Side-chain changes in a nanobody directed at SdhE

The starting design was a 124-residue nanobody (VHH) modelled against the FAD assembly factor SdhE from Pseudomonadota. It sat across a helical patch and the adjoining loop, with CDR2 at the centre of the interface. All structures and binding effects described here were computed rather than measured, and may be mistaken.

Target sequence: MTPEQEFNRLRWRCRRGMRELDTLLMTFAEQRYAVAGTAGQAAFRRLLSLPDPEIVALLDGRLRSDDADLAAVVAQVLGERLSGGDHGRG

Starting sequence: EVQLVESGGGVVQPGGSLRLSCAASGFTISNYYLYWYRQAAGIERELIASIDVGGLALYVDSVKGRFTISRDNSENTMYLQMNSLRAEDTGLYYCAAITSGKAGYFDEESIDYWGQGTLVTVSS

The two are predicted to dock like this:
């Protein structure tokens, strides 16, 4: 699988069918993933493997991880919400 | 027949500890997301901890640092170690499982298997 095919698969996994969630995940994938380093990339892929209610709960602060790399990626995804949030909460 | 059976509940003083077990039969837990839910009297059942197929654990704030979820696929069992117990931890504790092969949105209605619950009472 080429790097482009791998990235397209990652972007497909970001589509969860919830507008706000999809925007947050896709924004990180497009703007931060390539420079997140090996640990950050693995942590983001692990975030995408979780069920949607758990992803939402992590982003809302209702759930917390004991994995530092995942916690860091969650914080970075939320940071994209602040920088890309001129569309409002919807 | 498929079953999840919780055990380890009981009466304990504040500050005490309990270890809950959730033993699965009729299926193997290796490809399942596993959960602990709790239900206090008069309140909707709430998720308190989860563990994915690779062992990644998540917790609600009220239990983080006090509770530890774990899984032992060779024993086909999930655990919840509960330390520093408080009165608000009193309730029925349920284990639940959902196959990791499901895609998209999950909620309580998507859970494949539920246990019957084990009662934890924290009283002074």
């Amino acid at each position: 699988m080429t790097p482009e095919q791998e990235f397209n698969r990652l972007r497909w996994r970001c589509r969860r069918g919830m507008r706000e969630l999809d925007t947050l995940l896709m924004t990180f994938a497009e703007q931060r993933y390539a420079v997140a380093g090996t640990a950050g990339q693995a942590a983001f892929r692990r975030l995408l493997s979780l069920p949607d209610p758990e992803i939402v709960a992590l982003l809302d602060g209702r759930l917390r991880s004991d994995d530092a790399d995942l916690a860091a990626v969650v914080a970075q995804v939320l940071g994209e919400r602040l920088s890309g949030g001129d569309h409002g909460r919807g | 027949e498929v079953q999840l059976v919780e055990s380890g509940g009981g009466v304990v003083q504040p500050g005490g500890s309990l270890r809950l077990s959730c033993a699965a039969s009729g299926f193997t837990i290796s490809n399942y997301y596993l959960y602990w839910y709790r239900q206090a009297a008069g309140i909707e059942r709430e998720l308190i901890a989860s563990i994915d197929v690779g062992g990644l654990a998540l917790y609600v704030d009220s239990v983080k640092g006090r509770f530890t979820i774990s899984r032992d696929n060779s024993e086909n069992t999930m655990y919840l170690q509960m330390n520093s117990l408080r009165a608000e931890d009193t309730g029925l504790y349920y284990c639940a499982a959902i196959t990791s092969g499901k895609a998209g949105y999950f909620d309580e209605e998507s859970i494949d298997y539920w246990g019957q619950g084990t009662l934890v009472t924290v009283s002074s």

Residues are numbered sequentially along each chain, not by an antibody scheme. The binder's Tyr35 and Ser50 hydrogen-bonded to target Glu54, while its Leu56 and Leu58 lay against a leucine-rich surface. Binder Tyr59 and Asp61 held target Arg64 by a backbone hydrogen bond and a salt bridge, respectively. Every change was made in the binder, and each variant was built on and compared with the running best.

The first variant, S50K/A57N/F106L, altered the serine bonded to target Glu54, an alanine skirting the target loop and the phenylalanine resting on target Pro51 and Pro53. Predicted affinity fell. No reliable pose emerged, perhaps because lysine was too long to replace the serine's short hydrogen bond.

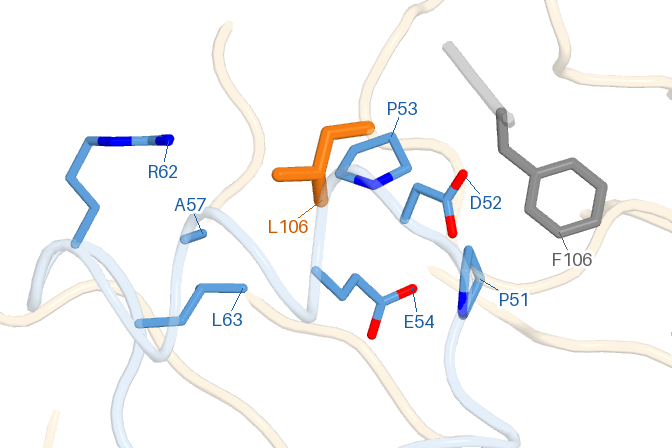
F106L near target Pro51 and Pro53, overlaid on the earlier pose, with the old side chain gray, the new orange and target residues blue. Here and below, any dashes link polar atoms that lie close in one sampled model; a bond that most other predictions lack is treated as absent in the text.

S50G/G104L/F106P replaced the same serine and phenylalanine, plus Gly104, which had no lasting contact. Computed binding went down. The binder's placement became uncertain, and losing both a hydroxyl and an aromatic ring may have contributed.

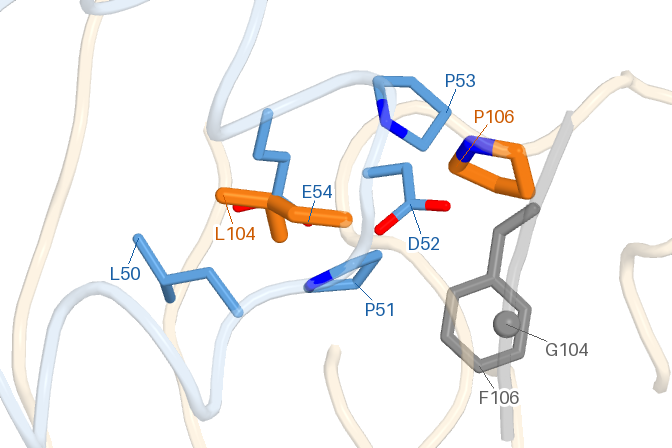
F106P and G104L on the earlier pose, beside target Pro51 to Glu54.

Y35W/L58P/Y105T changed the tyrosine bonded to target Glu54, the leucine against target Leu58 and Leu63, and a tyrosine grazing target Asp52 and Pro53. The predicted effect was negative, with no settled pose. Proline may have distorted the CDR2 strand, and tryptophan lacks tyrosine's hydroxyl.

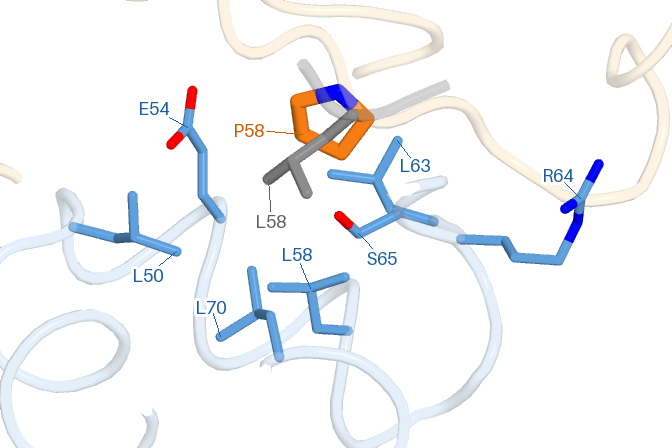
L58P among target Glu54, Leu58, Leu63 and Ser65.

In S50N/G54F/Y59K, the changes fell on the partners of target Glu54 and Arg64 and on a glycine near target Arg46. Predicted affinity dropped, and the pose was unresolved. Every Ser50 replacement had accompanied a loss, suggesting a need for its small hydroxyl, although none was tested alone.

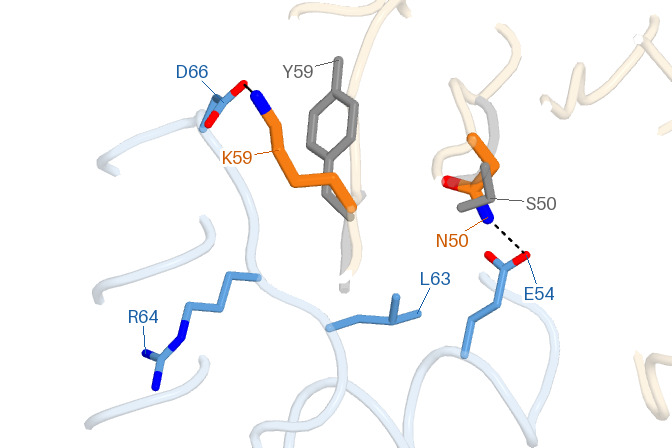
Y59K and S50N with target Glu54 and Arg64.

G54E/L58Y/G104K revisited the glycine near target Arg46, the central leucine and the uninvolved Gly104. Computed binding declined. Without a dependable pose the cause remained open, but tyrosine may have been too large and polar for the leucine's site.

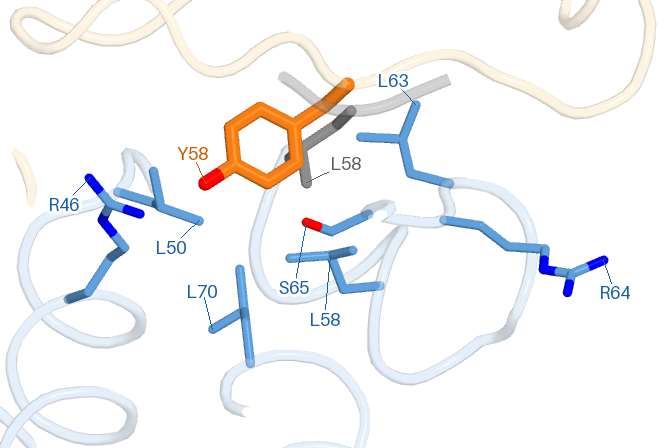
L58Y facing target Leu50, Leu58 and Leu63.

L56F/Y105F/D107E altered the leucine contacting target Arg46, Leu50, Asp67 and Leu70, and two residues brushing target Pro53. The effect on predicted binding was negative. These conservative changes left no clear pose, possibly because a rigid ring fitted position 56 poorly.

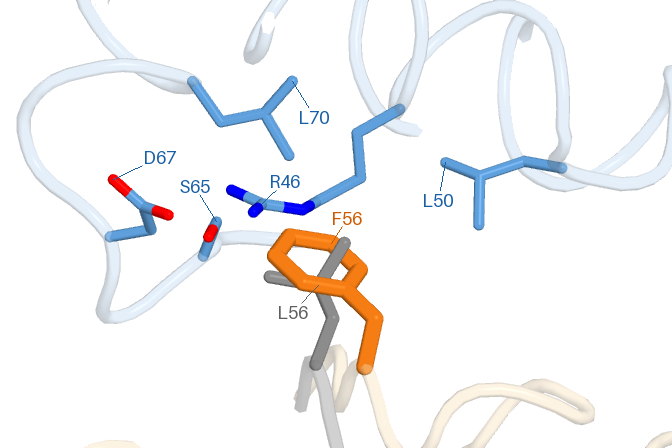
L56F near target Arg46, Leu50 and Leu70.

G104R/Y105G/E108F was confined to CDR3, and of the three original residues only Tyr105 even grazed the target, at Asp52 and Pro53. Predicted affinity rose sharply, and this became the running best. Arg104 hydrogen-bonded to the backbone of target Arg15, and the Gly105 backbone to target Asp52. Phe108 covered target Pro53 and Phe106 reached target Met18, although binder Leu58 lost contact with target Glu54. The wider CDR3 footprint probably explained the gain, which could not be assigned to one change.

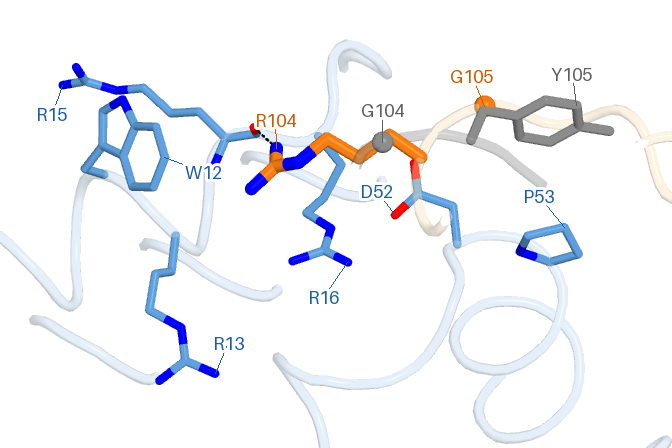
G104R and Y105G with target Arg15, Arg16 and Asp52.

Y33H/D52S/I98L replaced a tyrosine that lay on target Pro51 and bonded to the backbone of target Ser49, an aspartate paired with target Arg46, and an isoleucine without steady contact. Computed binding went up, and all three changes were carried forward. His33 stayed on target Pro51, while Ser52 and Leu98 only brushed the target. The hydrogen bond and salt bridge disappeared, as did the bond from Gly105, so the contacts did not explain the improvement.

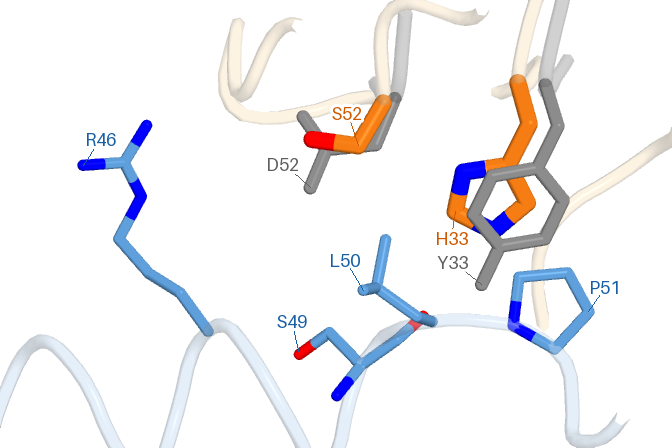
Y33H and D52S beside target Arg46, Ser49 and Pro51.

L56S/L58Y/G105K changed both leucines on the hydrophobic patch and the glycine next to target Asp52. Predicted affinity fell steeply. No stable placement was found, plausibly because serine removed nonpolar surface while tyrosine crowded the neighbouring site.

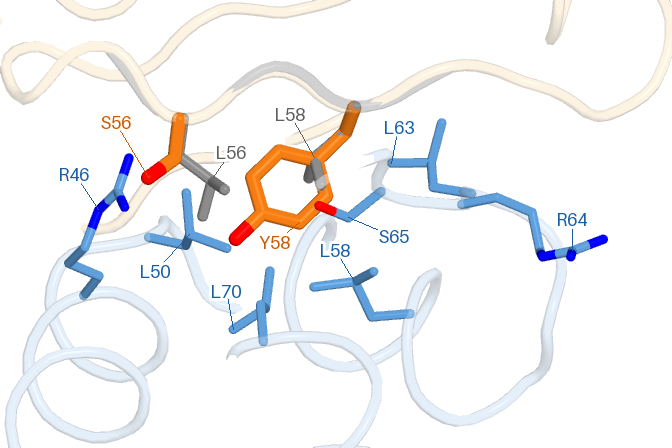
L58Y and L56S on the earlier pose, near target Leu50, Leu58 and Leu70.

S52R/L56W/Y59W enlarged a serine just reaching target Leu50, the leucine against target Arg46, Leu50 and Leu70, and the tyrosine bonded to target Arg64. The predicted effect was strongly negative. Arg52 formed a salt bridge with target Glu54 and Ala57 gained bonds to the target loop, but the binder shifted. Its His33, Ser50 and Leu58 lost hold of target Pro51, Glu54 and Leu63, respectively, suggesting that added bulk had displaced more valuable contacts.

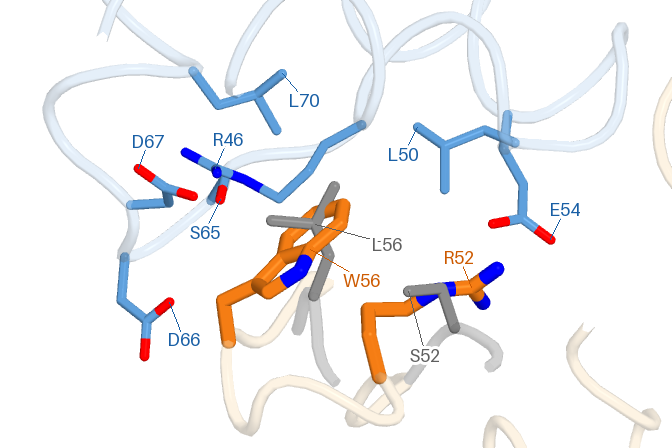
L56W and S52R with target Arg46, Leu50 and Glu54.

G54I/L58I/F106A involved a glycine now clear of the target, the leucine on target Leu58, Leu63 and Ser65, and a phenylalanine now only skimming target Pro53. Computed binding went far down, even though Ile54 met target Arg46 and Ile58 lay against target Leu50, Leu58 and Leu63. The contacts offered no clear cause, but branching at position 58 or the smaller residue at 106 may have mattered.

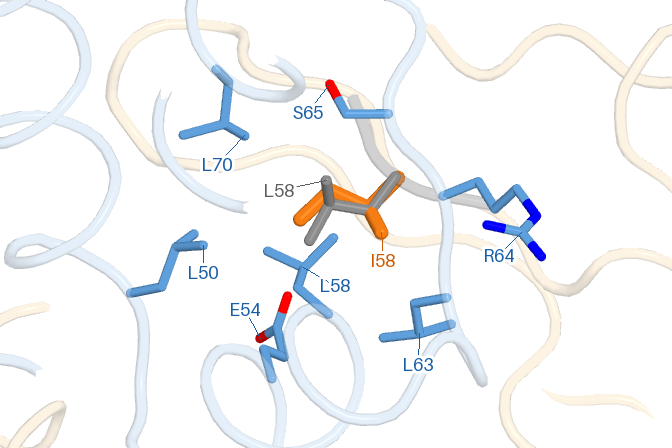
L58I against target Leu50, Leu58 and Leu63.

H33M/Y35N/L56W replaced residues contacting target Pro51, Glu54 and Leu50, respectively. A large fall in predicted affinity followed, with no trustworthy pose. Asparagine was probably too short to reach target Glu54, and an aromatic residue at binder position 56 again accompanied a loss.

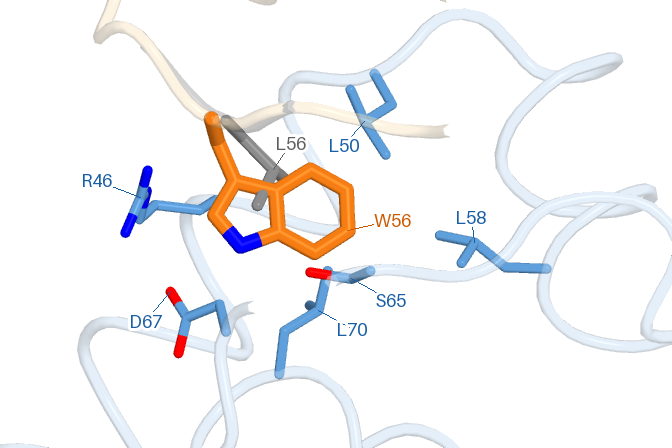
L56W on the earlier pose, among target Arg46, Leu50 and Leu70.

S52Y/G54Y/Y59D changed the serine near target Leu50, the free glycine and the backbone partner of target Arg64. Computed binding dropped markedly. Asp59 kept the backbone bond, but Tyr52 pressed on target Leu50, Pro51 and Glu54, and binder Ser50 lost its hydrogen bond. As with arginine, bulk at position 52 seemed to disrupt that bond.

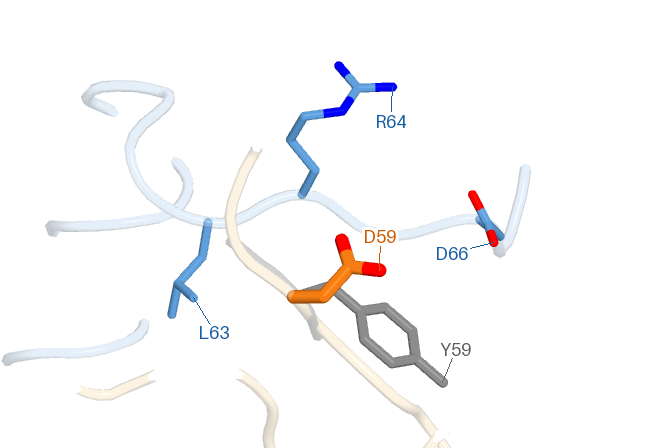
Y59D beside target Leu63, Arg64 and Asp66.

G54R/A57V/R104T altered the same glycine, the alanine skirting the target loop, and Arg104, which by then rested against target Arg16. The predicted effect was large and negative. Thr104 still touched target Arg16 and the other contacts were essentially unchanged, leaving the result unexplained.

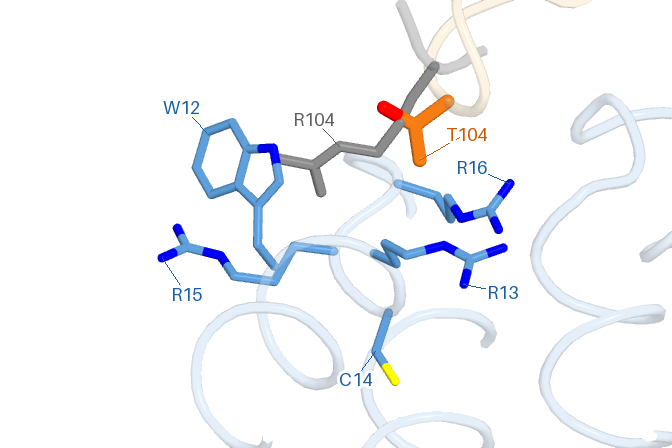
R104T near target Trp12 to Arg16.

L56M/L58I/D107F exchanged both leucines on the hydrophobic patch and an aspartate with no regular partner. Predicted affinity fell substantially, and the pose became indeterminate. Both variants containing L58I had fared badly, hinting that shape mattered there as well as hydrophobicity.

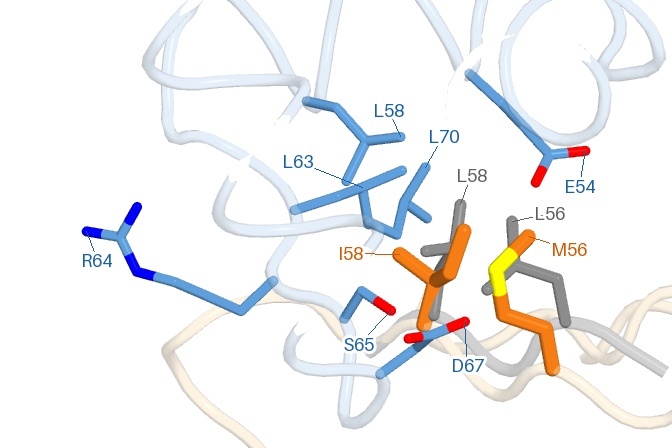
L58I and L56M with target Leu58, Leu63 and Leu70.

G54I/L56I/F106I placed isoleucine at the free glycine, the leucine on target Arg46, Leu50 and Leu70, and the phenylalanine skimming target Pro53. Computed binding went up, making this the running best. Ile56 retained target Arg46 and Leu50, Ile54 lightly met target Arg46 and Ser49, and Ile106 grazed target Pro53. These contacts did not account for the gain, but the result suggested that G54I alone had not caused the earlier loss.

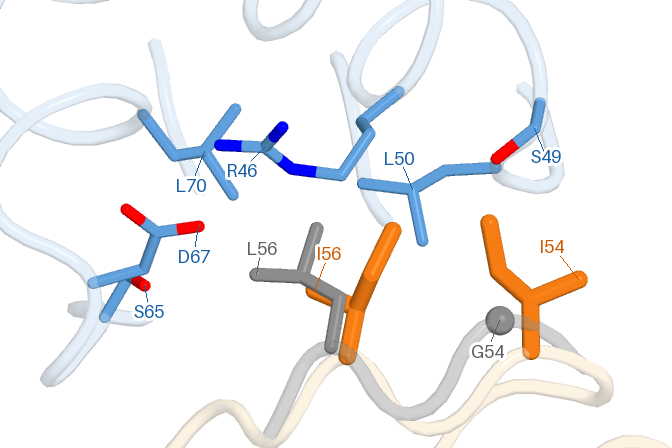
L56I and G54I beside target Arg46, Ser49 and Leu50.

H33F/T99H/D107S replaced the histidine on target Pro51 and two residues lacking steady contacts. Predicted affinity was about unchanged, and the changes were not kept. Phe33 also lay on target Pro51, so either ring appeared adequate. A new backbone bond from Ala103 to target Asp52 brought no evident net benefit.

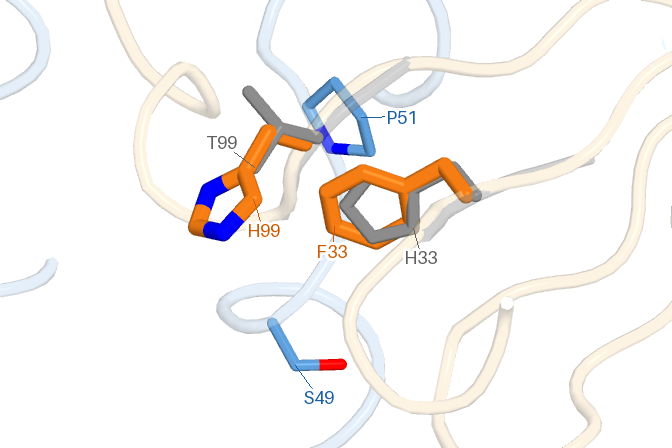
H33F and T99H with target Ser49 and Pro51.

H33E/I54S/I56D put polar residues in place of those on target Pro51, near target Ser49, and against target Arg46 and Leu50. Computed binding went down sharply, and no convincing pose remained. Carboxylates probably suited these largely nonpolar contacts poorly, despite the nearby arginine.

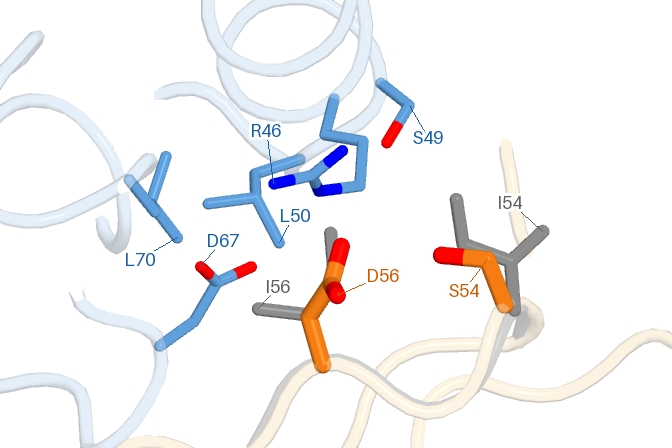
I56D and I54S on the earlier pose, near target Arg46 and Leu50.

The best design overall carried Y33H/D52S/G54I/L56I/I98L/G104R/Y105G/F106I/E108F. Its predicted affinity was far above that of the start, and its interface was modelled with confidence.

Final sequence: EVQLVESGGGVVQPGGSLRLSCAASGFTISNYHLYWYRQAAGIERELIASISVIGIALYVDSVKGRFTISRDNSENTMYLQMNSLRAEDTGLYYCAALTSGKARGIDFESIDYWGQGTLVTVSS

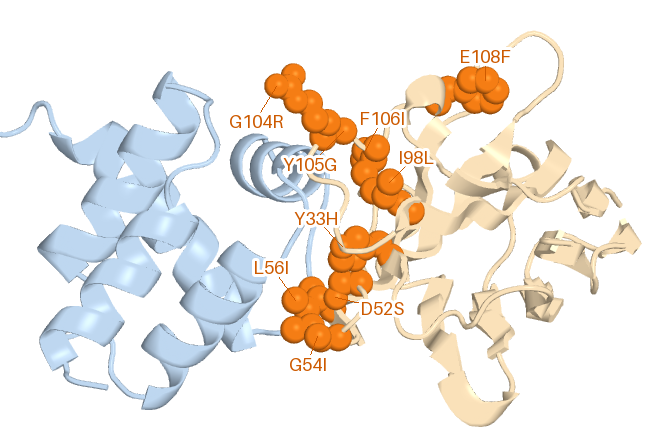
The final complex, with the target pale blue, the binder pale orange and side chains differing from the start as orange spheres.

The predictions favored a binder that held target Glu54 with the hydroxyls of Tyr35 and Ser50, covered target Pro51 with a ring at position 33, and met the target's leucine-rich patch with aliphatic Leu47, Ile56 and Leu58. Along the target loop, they favored keeping the Tyr59 backbone bond and Asp61 salt bridge to target Arg64, with binder Lys64 paired to target Asp66. A small residue suited binder position 52, and the largest gain came with Arg104, Gly105 and Phe108 together, although none was a main contact in the final model. Bulk at binder position 52, aromatic or polar residues at 56, and the replacements tried for Tyr35, Ser50 and Leu58 were disfavored, though each was assessed only alongside other changes.